The target is a thioredoxin from Flavobacteriaceae. Its binding site is formed mostly by loops and combines aromatic and aliphatic side chains with basic and acidic patches.

Target sequence: MKQKLIFSCLIFLFLLSCKEDFKKITSVKSYDFNELKPLLTKNDDKIYVVNFWATWCGPCVKELPYFERINQEYAGKKVEVLLVSLDFPKQVEKRLIPFINKKKLQSKVILLDDVDEDFWIKAIDSNWSGALPATIIYNKSKRKFYEQSFSYETLEKELITFLNP

The starting design, a 76-residue minibinder: MEFPEDDREYLRRMLQILEEMREEDDDDDDYLDALIDILAELLDDEDIPHRRPRRVFRRNLEHYVEEYRRRRRRRR

Here is the predicted structure of the unmutated complex.
Amino acid sequence: MKQKLIFSCLIFLFLLSCKEDFKKITSVKSYDFNELKPLLTKNDDKIYVVNFWATWCGPCVKELPYFERINQEYAGKKVEVLLVSLDFPKQVEKRLIPFINKKKLQSKVILLDDVDEDFWIKAIDSNWSGALPATIIYNKSKRKFYEQSFSYETLEKELITFLNP
Amino acid sequence: MEFPEDDREYLRRMLQILEEMREEDDDDDDYLDALIDILAELLDDEDIPHRRPRRVFRRNLEHYVEEYRRRRRRRR
Repeated sequence: MKQKLIFSCLIFLFLLSCKEDFKKITSVKSYDFNELKPLLTKNDDKIYVVNFWATWCGPCVKELPYFERINQEYAGKKVEVLLVSLDFPKQVEKRLIPFINKKKLQSKVILLDDVDEDFWIKAIDSNWSGALPATIIYNKSKRKFYEQSFSYETLEKELITFLNP
Repeated sequence: MEFPEDDREYLRRMLQILEEMREEDDDDDDYLDALIDILAELLDDEDIPHRRPRRVFRRNLEHYVEEYRRRRRRRR
């Protein structure tokens, strides 16, 4: 009796400890590209996973749980996920914020609002076609750009190459 | 079908295409419904003719339509 109760409590507590508390957001900070650029080139001891996405991008939304999992499981290894939304600025309150709250996104979300797409697409990566999803993984010595969808396994495999240079 | 150069006409044409796709498909498709809502809201915004719809959005939308039509041909 006690052993079954202890085991059941441990399973229940384990499930609770796998999820962080979520606080609803009321705003998303908007950046033009000049303001975004420093967030893509930090020179510290962290590893940054920067994902370009939008609520209207089906493949982007499908992979969001994988970035959320990375952000949660690798926080202790100095990994930080940044979700850069390309949603329409006038739809942020009606669509982006409710989406973030409904999905309980824990990773940091910012909006890129810059009308000069031809410039910033090329500046982010000269080979980027502008297709979503797109991801940058970088630290102070290494940077890689991905114009692709991920599974958790393929995302984690790429991230590990930045942990063990 | 080629897409119109005028920004507002482009949005109307895409909305029409998505609505026809919704009528043809008996399956519940929350993503398609969301795209329809987004396009309808963009059309209701008087400022959209002054800004070309984002290239990344147009590329995603056109790819989605093409993939939908490809999947439908395989289901037949």

All structures and outcomes here are predictions, with no binding measurements behind them. Every replacement is made in the binder, and each mutant is compared with the working design, the best so far.

## Mutant 1

What follows from Ile38Gln + Leu42Ile + Asn60Asp, when binder Ile38 touches target Trp56 and Arg95, binder Leu42 meets target Phe88, and binder Asn60 hydrogen-bonds to target Trp56's backbone?

The mutant ranks far worse and cannot be placed reliably on the target. Added polarity near the aromatic rings may be responsible, but no replacement can be singled out.

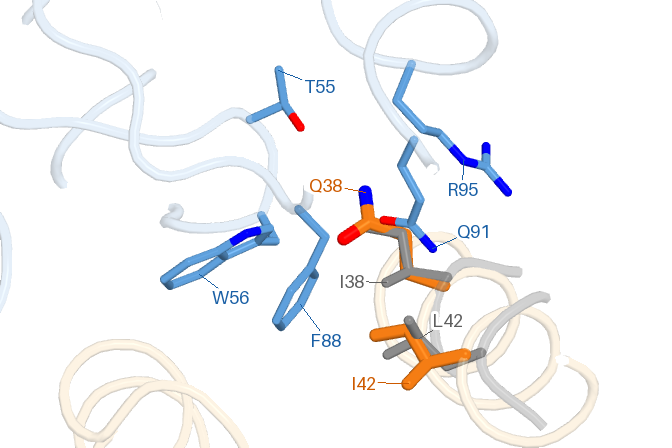
Ile38Gln + Leu42Ile near target Trp56, Phe88 and Arg95, with old side chains gray, new ones orange and target residues blue. The close-ups each come from a single predicted structure, whose polar contacts are dashed; the text goes by what most predictions agree on, which may be fewer bonds.

## Mutant 2

Binder Tyr31 hydrogen-bonds to the target backbone at Trp56 and Gly58, and binder Phe57 rests against target Trp56 and Phe88. How does Tyr31Leu + Phe57Ala fare?

Predicted binding is reduced. Leucine keeps contact with target Trp56 but loses the hydrogen bonds. Alanine still touches both rings, though it probably fills the space less well.

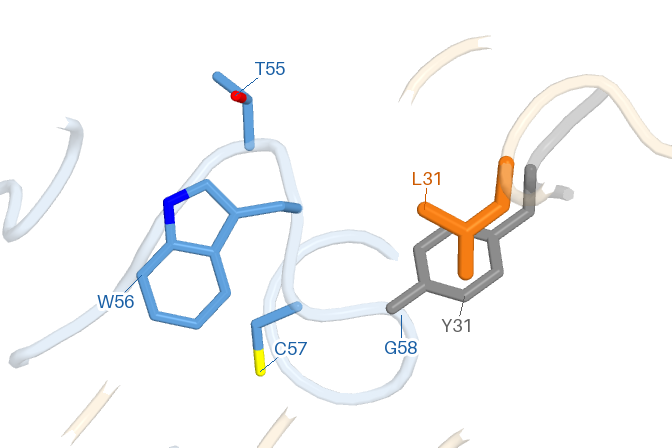
Tyr31Leu beside target Trp56, Cys57 and Gly58.

## Mutant 3

What does Ala34Arg + Asp47Pro do, given that the alanine grazes target Arg95 and the aspartate pairs with target Lys90?

The ranking hardly moves. Arginine only brushes the target and proline gives up the salt bridge, which seems dispensable, though contacts gained elsewhere may compensate.

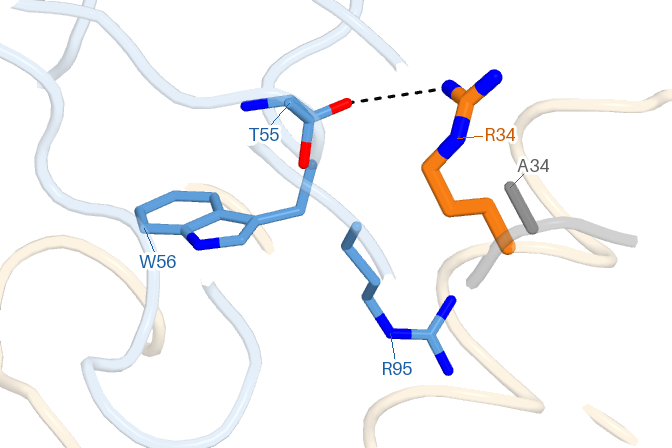
Ala34Arg near target Thr55, Trp56 and Arg95.

## Mutant 4

Binder Glu41 forms salt bridges with target Lys94 and Arg95, while binder Asn60 bonds to target Trp56's backbone. What comes of Glu41Ile + Asn60Asp?

The calculation strongly disfavors it and finds no dependable binding arrangement. Isoleucine cannot pair charges, and aspartate lacks asparagine's hydrogen-bond donor, so either could contribute.

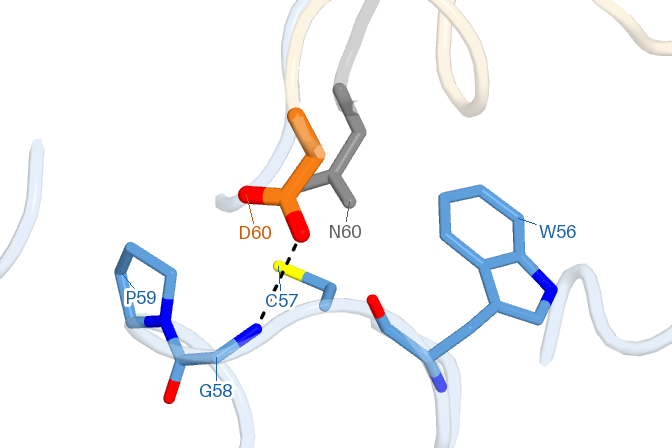
Asn60Asp beside target Trp56 and Cys57.

## Mutant 5

What does Phe57Gln do alone, at the ring lying against target Trp56 and Phe88?

It is predicted to impair binding greatly, and no trustworthy complex emerges. Together with the earlier alanine mutant, this suggests that the target's aromatic patch needs a large nonpolar partner.

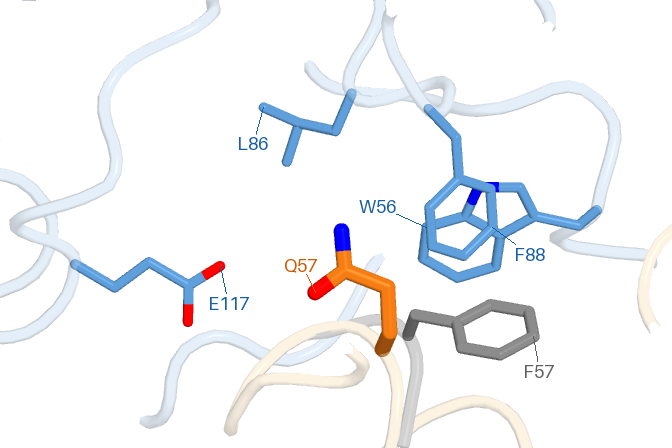
Phe57Gln among target Trp56, Leu86 and Phe88.

## Mutant 6

Binder Arg59, in helix 3, touches target Ala131. How does Arg59Lys compare?

It ranks better and enters the working design. Lysine lies along target Ser129, Gly130 and Ala131, and binder Glu41 gains a hydrogen bond to target Gln91. The charge is the same, so the slimmer side chain probably fits this loop better.

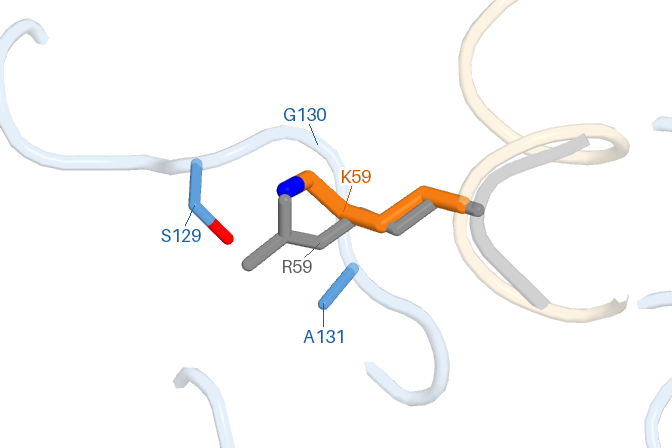
Arg59Lys beside target Ser129, Gly130 and Ala131.

## Mutant 7

Binder Asp33 has no lasting target contact, whereas binder Val56 touches target Trp56, Leu86 and Gly130 and bonds through its backbone to target Glu117. What about Asp33Glu + Val56Pro?

Predicted binding is improved, and both replacements are kept. Proline loses the backbone bond but nestles among target Leu86, Ile121, Gly130 and Leu132. The new glutamate stays off the interface, making proline's compact, rigid fit the likelier cause, although it is not tested alone.

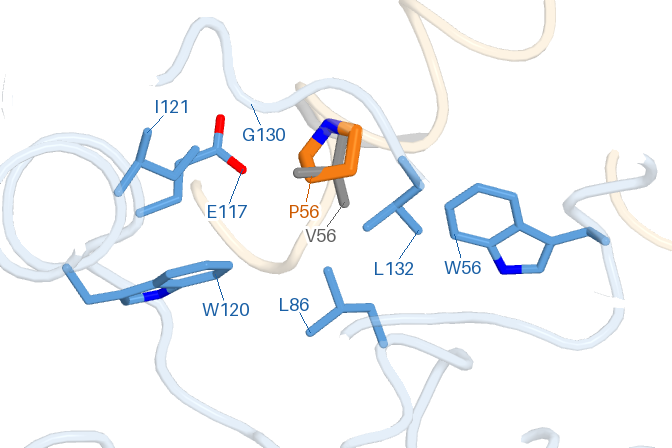
Val56Pro among target Leu86, Ile121, Gly130 and Leu132.

## Mutant 8

What is the effect of His50Ile + Arg51Ala, at loop residues that just reach target Val115?

Predicted binding is essentially unchanged. Neither new residue holds a target contact, suggesting that the old ones contribute little.

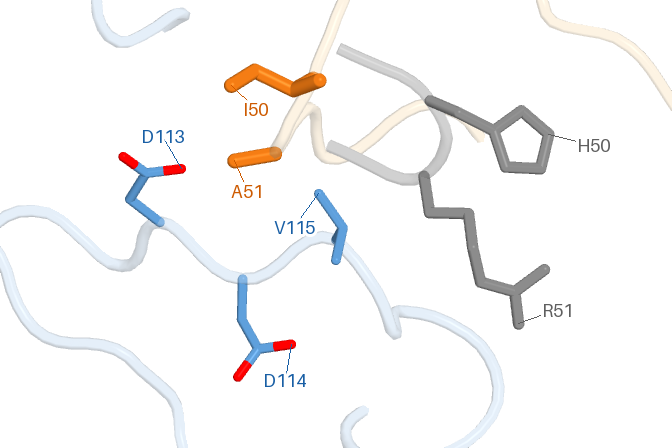
His50Ile + Arg51Ala near target Asp113 and Val115, with the old binder overlaid on the new pose.

## Mutant 9

Binder Asn60 leans on target Trp56 and hydrogen-bonds to its backbone. How does Asn60Glu rank?

It ranks worse. Glutamate touches target Trp56 and Cys57 but loses the hydrogen bond. A need for a donor here would also fit both mutants containing Asn60Asp.

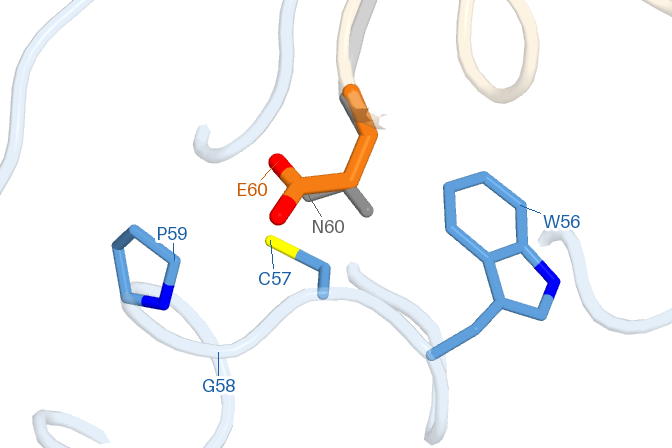
Asn60Glu beside target Trp56 and Cys57.

## Mutant 10

What does Glu19Arg do at a helix 1 position with no persistent target contact?

The calculation is indifferent. Arginine also stays off the interface, which probably explains why the charge reversal is tolerated.

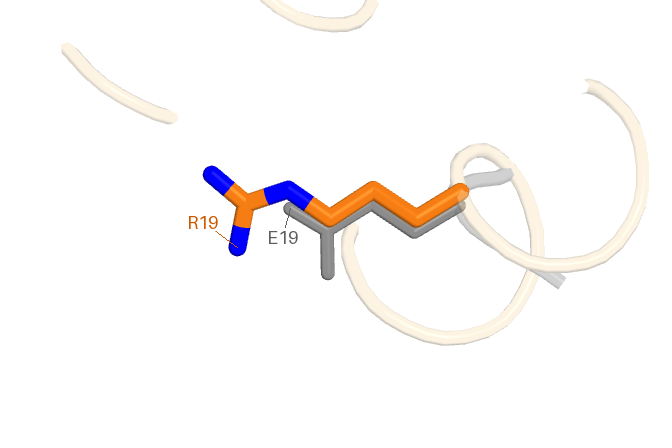
Glu19Arg, with no target residue near enough to draw.

## Mutant 11

Binder Ile48 has no regular target partner, and the backbone of binder Arg54 bonds to target Glu117. What follows from Ile48Trp + Arg54Pro?

The mutant ranks about level and is not kept. Tryptophan finds no partner either, while proline exchanges the hydrogen bond for contact with target Phe88, perhaps an even trade.

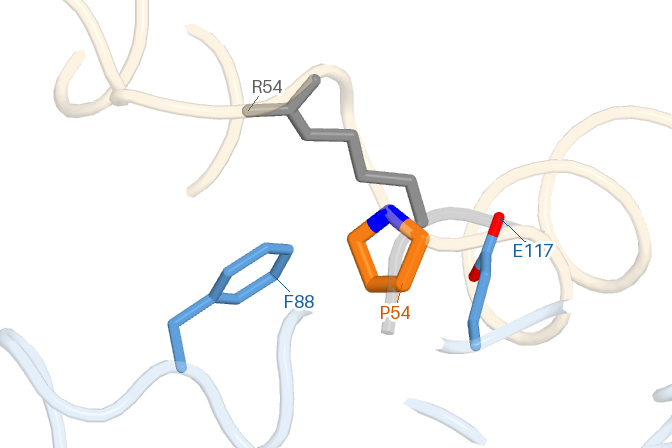
Arg54Pro near target Phe88 and Glu117.

## Mutant 12

How does Arg51Met + Arg52Lys fare, when both arginines skim target Val115?

Predicted binding stays much the same. Methionine grazes target Asp113 and Val115, and lysine grazes target Glu117, apparently too lightly to matter.

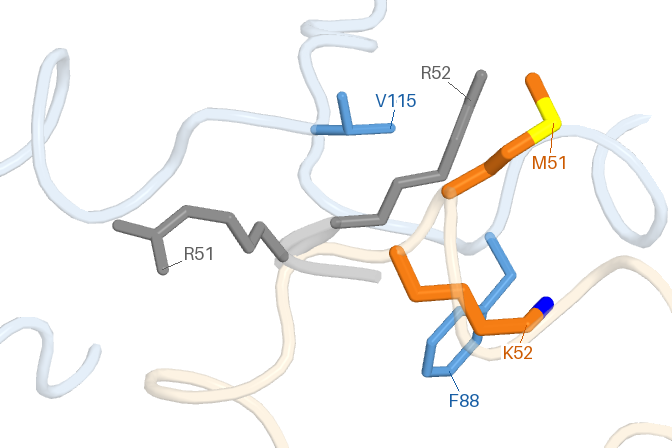
Arg51Met + Arg52Lys near target Phe88 and Val115, with the old binder overlaid on the new pose.

## Mutant 13

Binder Pro56 sits among target Leu86, Ile121, Gly130 and Leu132, and binder Lys59 touches target Ser129 and Ala131. What does Pro56Met + Lys59Tyr bring?

It is disfavored by the calculation. Methionine adds target Trp120 and Trp128 and restores the backbone bond to target Glu117, while tyrosine keeps only target Ala131. The contacts do not readily explain the decline; losing proline's rigidity or lysine's fit might.

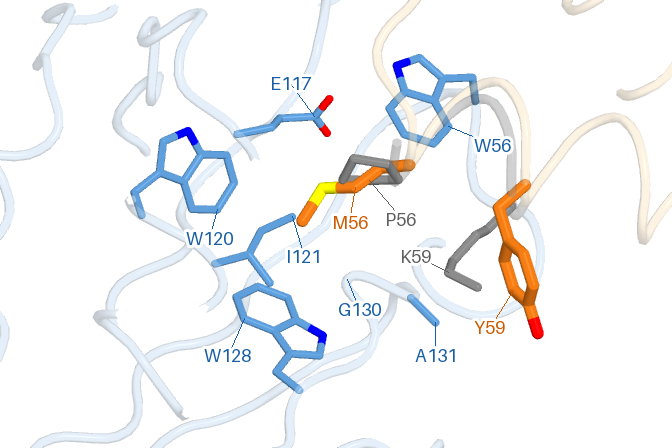
Pro56Met + Lys59Tyr near target Trp120, Trp128 and Ala131.

## Mutant 14

What happens with Glu41Lys + Leu42Phe, where the glutamate engages target Gln91, Lys94 and Arg95 and the leucine meets target Phe88?

The pair is predicted to impair binding. Phenylalanine keeps the leucine's contact, but lysine loses the hydrogen bond and salt bridges and puts positive charge beside target Arg95. The charge reversal is the likelier cause.

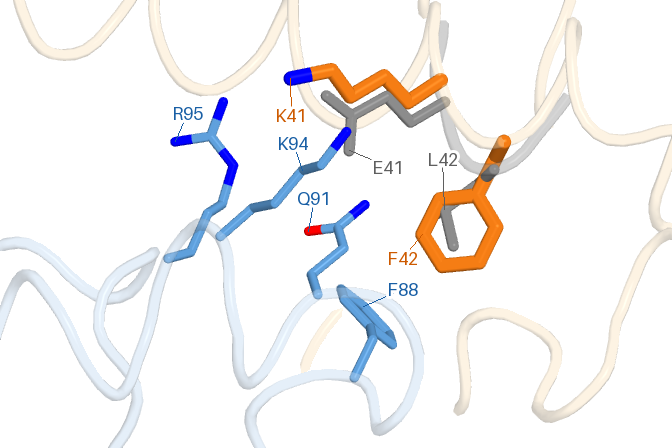
Glu41Lys + Leu42Phe near target Phe88, Lys94 and Arg95.

## Mutant 15

Binder Leu35 and Asp37 lightly touch target Trp56 and Arg95, respectively, and binder Arg55 engages target Glu117, Asp118 and Ile121. How does Leu35Ala + Asp37Ser + Arg55Lys compare?

Predicted binding is sharply reduced. Lysine preserves arginine's contacts and serine hydrogen-bonds to target Arg95, yet binder Tyr31 and Asn60 lose their bonds to target Trp56's backbone. The damage may be indirect, perhaps because the leucine supports that region.

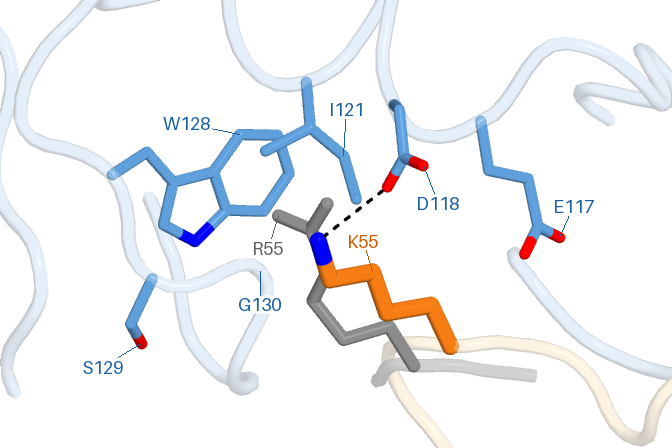
Arg55Lys beside target Glu117, Asp118 and Ile121.

## Mutant 16

What comes of Tyr31Glu + Asp45Gln, when the tyrosine touches and hydrogen-bonds to target Trp56 and the aspartate pairs with target Lys90?

There is no clear change in rank. Glutamate only brushes target Trp56 and Gly58, and glutamine touches target Lys90 without a salt bridge. Neither lost bond appears essential, which points toward Phe57Ala as the larger cost in mutant 2.

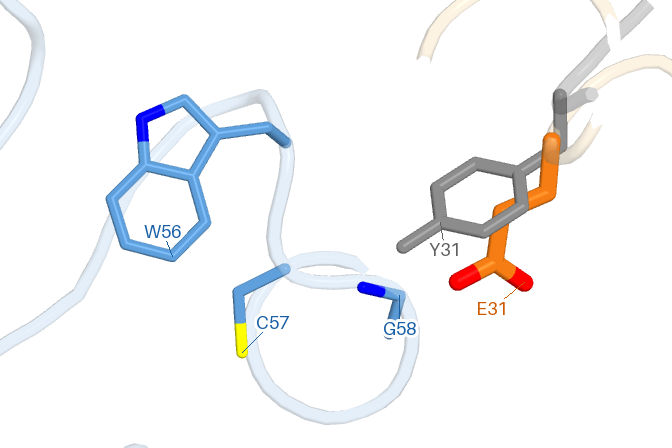
Tyr31Glu near target Trp56 and Gly58.

## Mutant 17

Binder Asp28 and Ile48 lack stable target contacts, while binder Leu42 meets target Phe88. What does Asp28Pro + Leu42Phe + Ile48Trp do?

The calculation favors it, and all three replacements are kept. Phenylalanine lies against target Phe88, tryptophan reaches target Lys90, and proline, off the interface, may stiffen its loop. Both aromatic replacements appear in earlier mutants that bring no gain, so the benefit may depend on the proline or the combination.

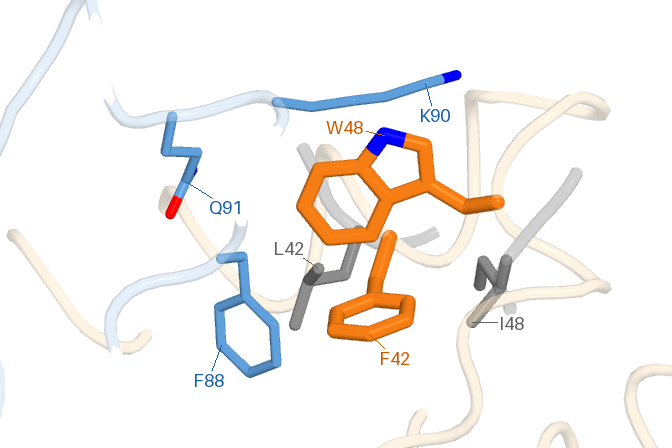
Leu42Phe + Ile48Trp beside target Phe88, Lys90 and Gln91.

## The resulting design

The best design carries Asp28Pro + Asp33Glu + Leu42Phe + Ile48Trp + Val56Pro + Arg59Lys. It ranks far better than the start, and its interface is predicted with confidence.

Its sequence: MEFPEDDREYLRRMLQILEEMREEDDDPDDYLEALIDILAEFLDDEDWPHRRPRRPFRKNLEHYVEEYRRRRRRRR

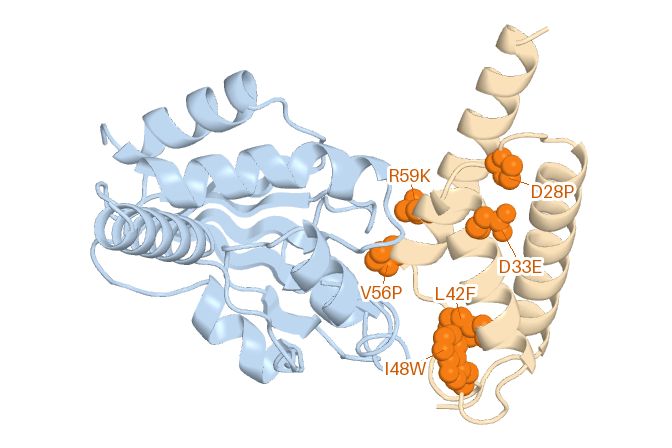
The whole final complex, with the target pale blue, the binder pale orange and side chains that differ from the start as orange spheres.

What does this target want from a binder? The predictions favor nonpolar cover for target Trp56 and Phe88, supplied by binder Phe57 with Ile38 and Phe42, and a neutral hydrogen-bond donor, binder Asn60, facing target Trp56's backbone. They also favor a compact proline at binder position 56 and lysine at 59, along the target loop from Ser129 to Leu132. Around this core, the preferred design matches charges: binder Glu41 faces target Lys94, and binder Arg55 faces target Asp118.

The predictions argue against a small or polar residue at binder position 57 and an acid at 60. Less certainly, since these replacements come in groups, they discourage removing the acid at 41, adding bulk at 56 and 59, or trimming binder Leu35. Binder position 19 and loop positions 50 to 52 appear tolerant of change.